# Side-chain replacements in a minibinder for the toxin RelE

The target is RelE, the toxin of a bacterial toxin-antitoxin pair known as an addiction module.

Target sequence: MEFIETPTFTRLILELLTDDEYRELQNLLIEDPERGEIIKGGGGIRKVRYALPGRGKSGGIRVIYYLVAKESQILMLLAYPKSRKDNLTDRETAILRSIVKEL

Starting minibinder, 85 residues: MVAVTVRLDEDPVRVRFIVKGVSEEQRRVLEEAERALAKWRINPKNPRLLKELLRMLGELRRAADKSPEAAREVFRRIEERFAGQ

Computed backbone of the complex, before any changes:
């Protein structure tokens, strides 16, 4: 499994997770790359929820990714805390769809 | 189990292997590769070079799942390609 981080994702994940927490998330995706739910209208992008003990009552993040199953690759696109938003807007979804469609 | 993380926002490109259930020798080969890649300062903005690197990292990851000998052979080829950048 290859994890390819966009510059946006790298900046966000460094602010949200420790190295050990990120490794745990990666291990979950290695075990089940389809763990995240397909986002309707996203052209195949997925949202996975990751719970963070010790982050208080809003201690979860959402990670948006794209599985290239044929190549055993995961494109890590976006991450955000649940407290900031629960779901992508239709506009954000369309933007990510256009990005992954060009792959 | 061997996986690899590639971060495109770094200069040099940062590569990190995730290993589980591999021999100590397999792990050492991959750690050596991580250190070498960091020293070679591969420019993430060169798309031809990046594409070639990603292909060879896939080969290394798969070889390391097989044996330390297979991993060393692929790493030697990566070294030949990138150690003069």
């Amino acid at each position: 499994m290859e994890f390819i981080e966009t510059p946006t994702f790298t900046r966000l994940i460094l602010e949200l997770l420790t190295d050990d927490e990120y490794r745990e998330l990666q291990n979950l995706l290695i075990e089940d790359p389809e763990r995240g739910e397909i986002i309707k209208g996203g052209g195949g992008i997925r949202k996975v929820r990751y719970a963070l003990p010790g982050r208080g009552k809003s201690g979860g993040i959402r990670v948006i990714y794209y599985l290239v199953a044929k190549e055993s690759q995961i494109l890590m696109l976006l991450a955000y805390p649940k407290s900031r938003k629960d779901n992508l807007t239709d506009r954000e979804t369309a933007i990510l769809r256009s990005i992954v469609k060009e792959l | 189990m061997v996986a690899v993380t590639v971060r495109l926002d770094e200069d040099p490109v940062r590569v990190r292997f995730i290993v589980k259930g591999v021999s100590e020798e397999q792990r050492r080969v991959l750690e050596e590769a991580e250190r070498a890649l960091a020293k070679w300062r591969i420019n993430p903005k060169n798309p031809r070079l990046l594409k070639e690197l990603l292909r060879m990292l896939g080969e290394l990851r798969r070889a390391a799942d097989k044996s330390p000998e297979a991993a060393r052979e692929v790493f030697r080829r990566i070294e030949e390609r990138f150690a003069g950048q």

The site lies near the target's N terminus. It takes in M1, the strand from E2 to E5, and the neighbouring helical surface that carries T10, D19, R23, Q26 and I30. In the starting design, the binder's first strand pairs with the target strand through the backbone of V4 and V6, while its second strand and second helix add side-chain contacts.

All structures here are predicted, and every verdict on binding comes from scoring their interfaces, with nothing measured. Each mutant is compared with the parent sequence, meaning the best design up to that point.

## 1. Position 61

The replacement is R to I at position 61, in the binder's second helix. The mutant is far superior by the score.

Binder R61 lies against target M1 and E2 and forms a salt bridge with E2. I61 keeps only the contact with M1. A compact hydrocarbon side chain plausibly suits the methionine better than a long, charged one, and an exposed salt bridge often contributes little because water competes for both partners. This mutant becomes the parent sequence.

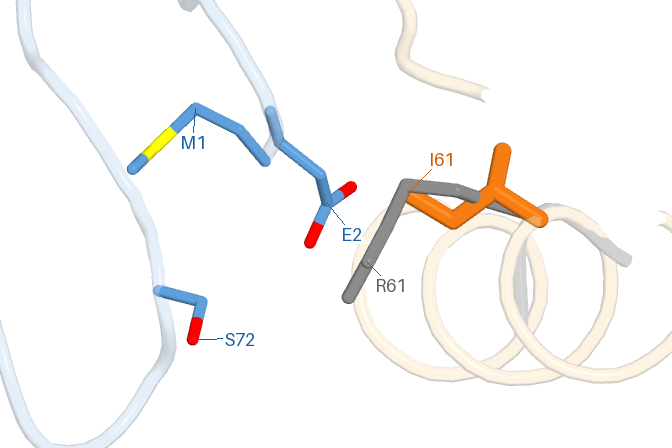
R to I at position 61 beside target M1, E2 and S72, with the old side chain gray, the new one orange and target residues blue. Only one of the repeated predictions is pictured each time, with dashes for its possible hydrogen bonds; the text counts only contacts that most of the models share.

## 2. Position 29

V to L at position 29, in the binder's first helix, gives a mutant that is far inferior by the score.

Neither residue makes a lasting contact with the target, so the interface does not explain the drop. The larger leucine may disturb the binder's own packing. V29 stays.

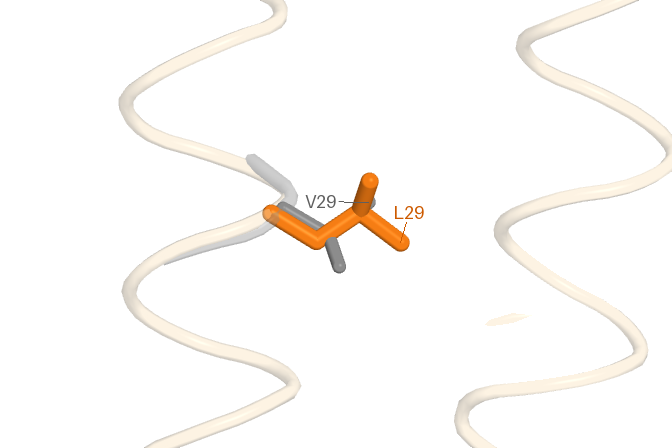
V to L at position 29, with no target residue near enough to be drawn.

## 3. Positions 7, 54 and 57

This mutant combines R to F at position 7, L to W at position 54 and L to K at position 57. By the score it is far inferior to the parent sequence.

In the parent, R7 on the first strand rests against target E5 and T10 and pairs its charge with E5. On the second helix, L54 packs against target I4 and L57 grazes E2. The mutant cannot be placed reliably on the target. Tryptophan may crowd I4, or lysine may bring charge into a nonpolar region, but the three effects cannot be separated. None is kept.

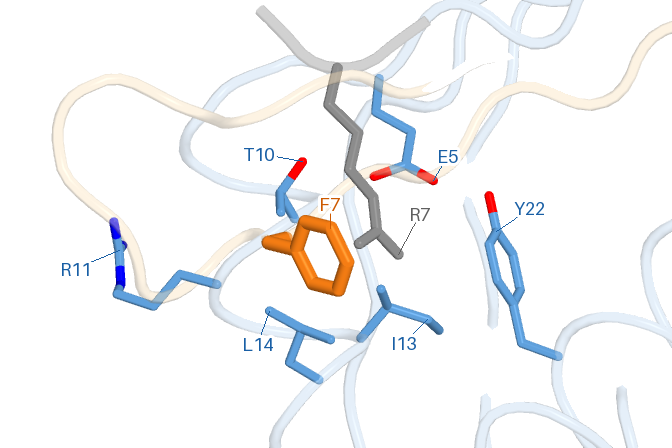
R to F at position 7, overlaid on the parent's pose, with nearby target residues including E5, T10 and L14.

## 4. Position 18

With I to A at position 18, on the binder's second strand, the design is far inferior by the score.

I18 packs against target F3 and Q26, and with alanine the predicted binding arrangement becomes uncertain. A methyl group probably cannot cover the aromatic ring as isoleucine does. Since this is the only replacement, it points directly to the importance of I18, which is retained.

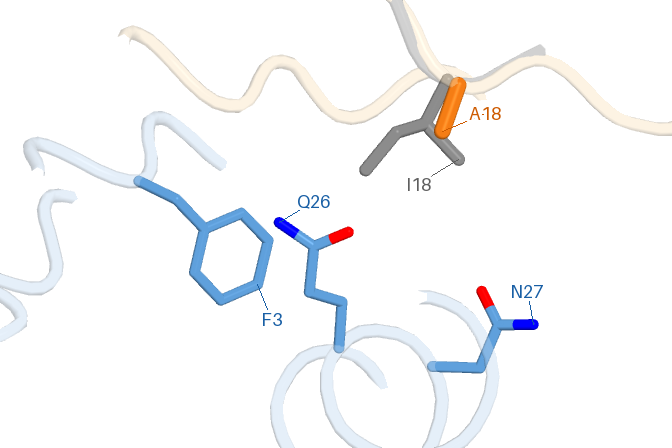
I to A at position 18, overlaid on the parent's pose, near target F3, Q26 and N27.

## 5. Position 84

G to S at position 84, in the loop at the binder's C terminus, leaves the score about level.

Neither glycine nor serine engages the target, and a small polar group near a chain end is usually easy to accommodate. The parent sequence is unchanged.

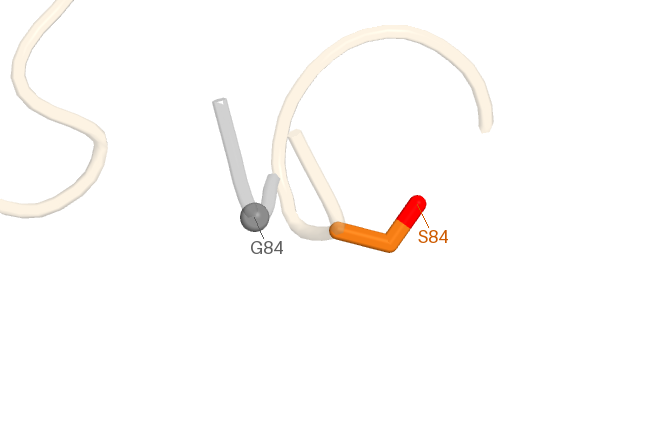
G to S at position 84, with no target residue close enough to show.

## 6. Positions 3 and 8

Two replacements fall on the binder's first strand: A to G at position 3 and L to I at position 8. The pair proves far inferior by the score.

A3 touches target M1, while L8 packs against I4 and hydrogen-bonds through its backbone to E5. No dependable placement emerges for the mutant. Glycine removes the methyl contact and tends to loosen strands, and isoleucine moves the branch point nearer the backbone. Either could be responsible, and both are dropped.

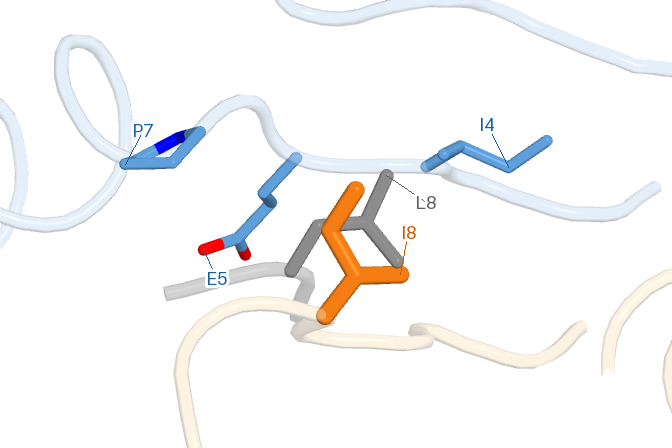
L to I at position 8 beside target I4, E5 and P7.

## 7. Positions 5, 18 and 54

The replacements are T to N at position 5, I to V at position 18 and L to V at position 54. Together they are far inferior by the score.

Binder T5 lies against target E5 and hydrogen-bonds to Q26, I18 covers F3 and Q26, and L54 meets I4. The mutant's position on the target is poorly defined. Both valines shorten a nonpolar contact, and asparagine favors strands less than threonine, so several losses may add up. The parent sequence stands.

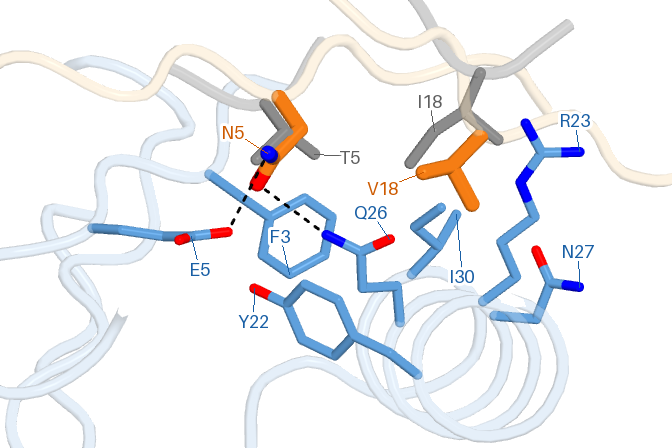
T to N at position 5 and I to V at position 18, with target residues including F3, E5 and Q26.

## 8. Positions 18 and 50

Pairing I to L at position 18 with L to F at position 50 yields a design far inferior by the score.

L18 packs against target R23 instead of F3 and Q26. On the second helix, F50 just brushes target I4, where L50 has no regular contact. Binder R16 also gains a salt bridge to D19, which the starting design has but the current parent lacks. These additions evidently do not compensate. Leucine and isoleucine are the same size, so the lost F3 contact suggests that shape matters at position 18, although F50 may share the blame. Neither replacement is adopted.

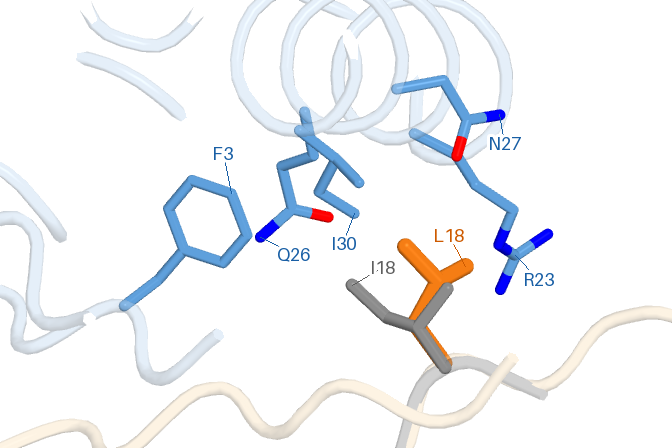
I to L at position 18 among target F3, R23, Q26, N27 and I30.

## 9. Positions 5 and 18

Here T to M at position 5 accompanies I to Q at position 18. The score rates the mutant far inferior.

The parent's contacts from T5 to target E5 and Q26, and from I18 to F3 and Q26, give way to an uncertain model of the complex. Methionine has no hydroxyl to offer Q26, and glutamine puts a polar amide where hydrocarbon covers F3. Both are plausible costs, and the mutant is set aside.

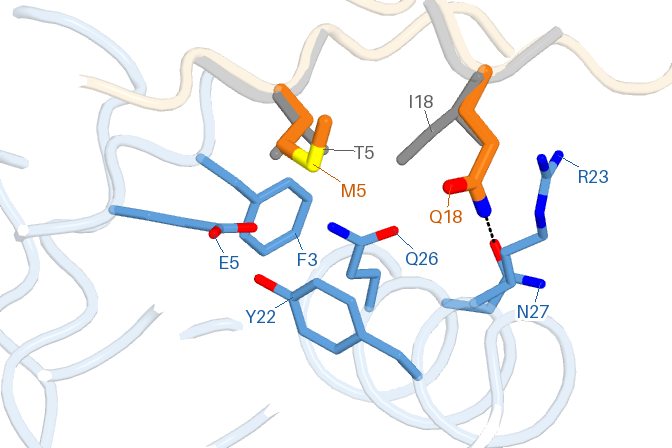
T to M at position 5 and I to Q at position 18, near target residues including F3, E5 and Q26.

## 10. Positions 6, 9 and 16

This mutant carries V to Y at position 6, D to L at position 9 and R to D at position 16. It is far inferior by the score.

In the parent, the backbone of V6 bonds to target F3 and E5, loop residue D9 touches P7, and R16 sits near the like charge of target R23. The mutant finds no convincing docking position. Aspartate removes that repulsion but may introduce another with target D19, and a bulky tyrosine could distort the paired strand. The cause remains unresolved, and all three are discarded.

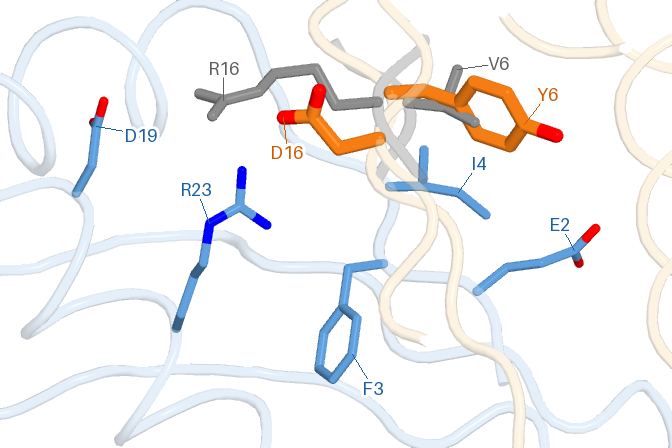
V to Y at position 6 and R to D at position 16, with target E2, F3, I4, D19 and R23.

## 11. Position 3

A to L at position 3, on the binder's first strand, makes the design far inferior by the score.

A3 fits against target M1, whereas the leucine mutant has no well-defined place on the target. There is probably too little room here for a large side chain without pushing the strands apart. Alanine remains.

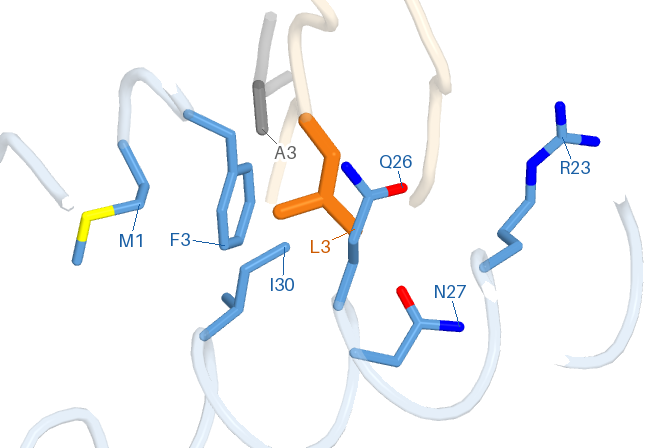
A to L at position 3, overlaid on the parent's pose, with target residues including M1, F3 and I30.

## 12. Positions 49 and 73

L to G at position 49, in the binder's second helix, comes with E to R at position 73, in its third. This mutant is superior by the score.

Neither position holds a contact with the target before or after, so contacts do not account for the gain. An indirect effect on the fold or surface charge is possible, and neither replacement can be credited alone. Both enter the parent sequence.

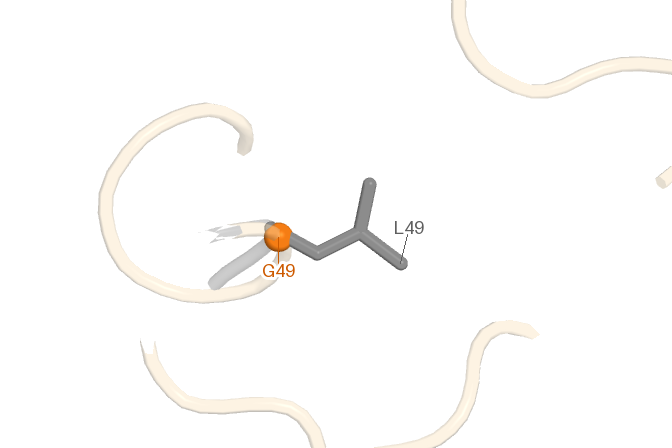
L to G at position 49, with no target residue within drawing range.

## 13. Positions 12, 37 and 80

The replacements are P to R at position 12 in a binder loop, L to M at position 37 in the first helix, and E to R at position 80 in the third. By the score, the result is superior to the parent sequence.

None of these residues, old or new, stays in touch with the target. Binder D9 loses its contacts with target P7 and T10, which suggests that they are dispensable but does not explain the improvement. All three replacements are carried forward.

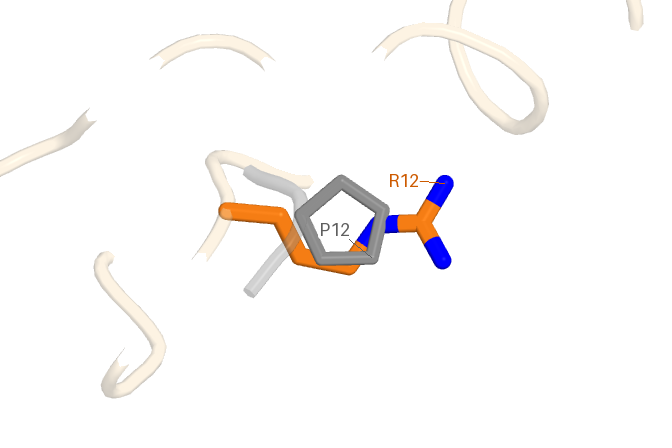
P to R at position 12, with no target residue near enough to appear.

## 14. Positions 4 and 5

On the binder's first strand, V to I at position 4 and T to V at position 5 produce a mutant far inferior by the score.

Binder I4 preserves the backbone bonds of V4 to target M1 and F3, along with its packing against E2. V5 touches F3, but the contact of T5 with E5 and its hydrogen bond to Q26 are gone. Elsewhere, binder L54 picks up E2 and I61 loses M1. Valine resembles threonine without the hydroxyl, so the missing bond is a reasonable suspect, though the lost M1 contact could also matter. The parent sequence is retained.

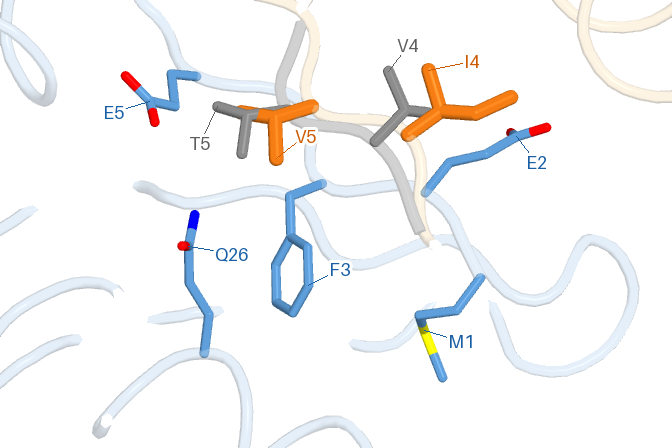
V to I at position 4 and T to V at position 5 beside target M1, E2, F3, E5 and Q26.

## 15. Positions 4 and 8

V to S at position 4 is combined with L to V at position 8. Far inferior by the score, this mutant is not kept.

The backbone bonds survive, from binder S4 to target M1 and F3 and from V8 to E5. However, position 4 no longer packs against E2, nor position 8 against target I4. Strand pairing alone therefore seems insufficient without side chains that fill the space beside it.

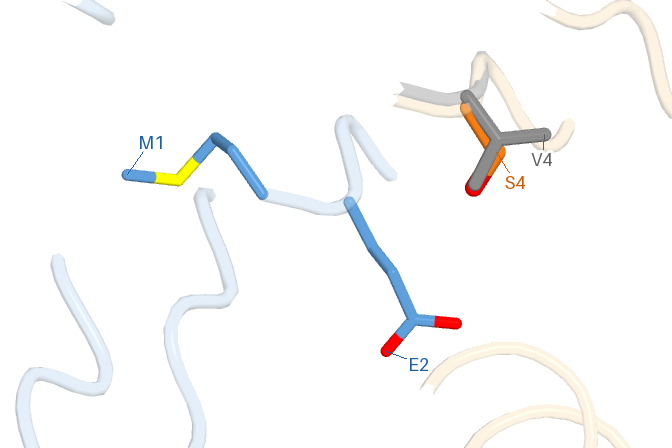
V to S at position 4 next to target M1 and E2.

## 16. Position 7

After R to S at position 7, on the binder's first strand, the design is about equal to the parent sequence by the score.

The salt bridge of R7 with target E5 and its packing against E5 and T10 are exchanged for a hydrogen bond from serine to E5. A small polar partner appears to be enough, which also makes the lost salt bridge an unlikely sole cause of the result for mutant 3. R7 stays.

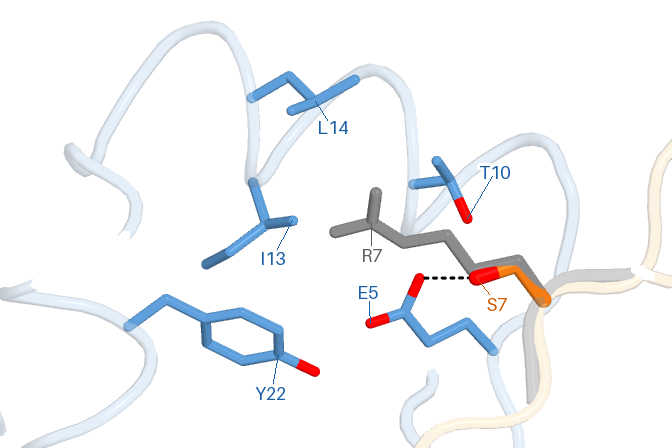
R to S at position 7 near target E5, T10, I13, L14 and Y22.

## 17. Positions 4, 16 and 58

This mutant has V to R at position 4, R to E at position 16 and G to R at position 58. It comes out far inferior by the score.

In the parent, V4 pairs with target M1 and F3 and packs against E2, while G58 on the second helix skims E2. Binder R16 forms a salt bridge with D19 despite the nearby R23. The mutant cannot be docked with confidence. The new arginines might complement E2 in charge but may be too large for the space, and glutamate could repel D19. None is adopted.

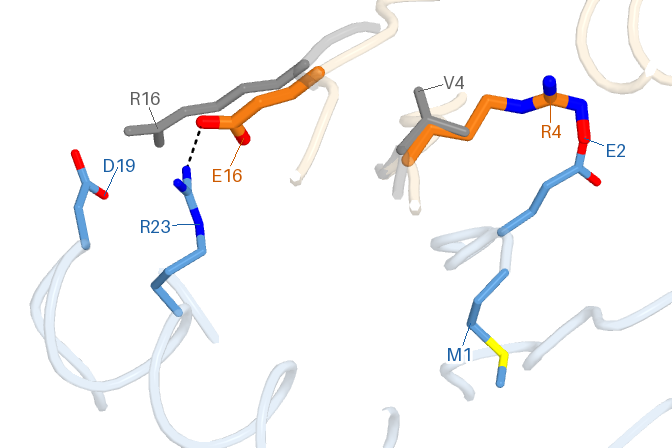
V to R at position 4 and R to E at position 16, with target M1, E2, D19 and R23.

## The resulting design and what the target wants

The best design is mutant 13, which also carries the replacements of mutants 1 and 12. It is far superior to the starting design by the score, and its interface is predicted with confidence.

Final sequence: MVAVTVRLDEDRVRVRFIVKGVSEEQRRVLEEAERAMAKWRINPKNPRGLKELLRMLGELIRAADKSPEAARRVFRRIERRFAGQ

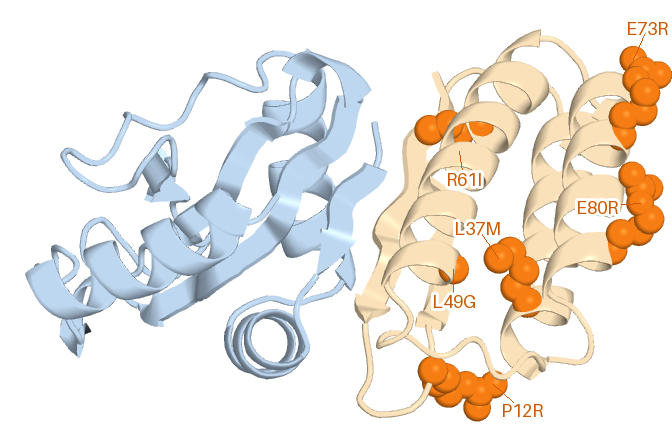
The whole final complex, with the target pale blue, the binder pale orange and side chains that differ from the start as orange spheres.

The predictions favor a binder strand paired with the target's N-terminal strand through the backbone of V4, V6 and L8, with closely fitted side chains around it. Single replacements give the clearest guidance: isoleucine over arginine at position 61 against target M1, a small alanine over leucine at position 3, and isoleucine over alanine at position 18 against F3 and Q26. Position 7 accepts either arginine or serine as a polar partner for E5.

Combined replacements suggest, less firmly, keeping the hydroxyl of T5 for target Q26, valine at position 4 against E2, and leucines at positions 8 and 54 against target I4. They also favor arginine over an acidic residue at position 16, near D19.

The models argue against trimming the nonpolar contacts, crowding the paired strand with bulky side chains, or sacrificing fit for an extra charge pair. Positions away from the target also deserve care, since replacements there can raise predicted binding or, as with leucine at position 29, sharply lower it.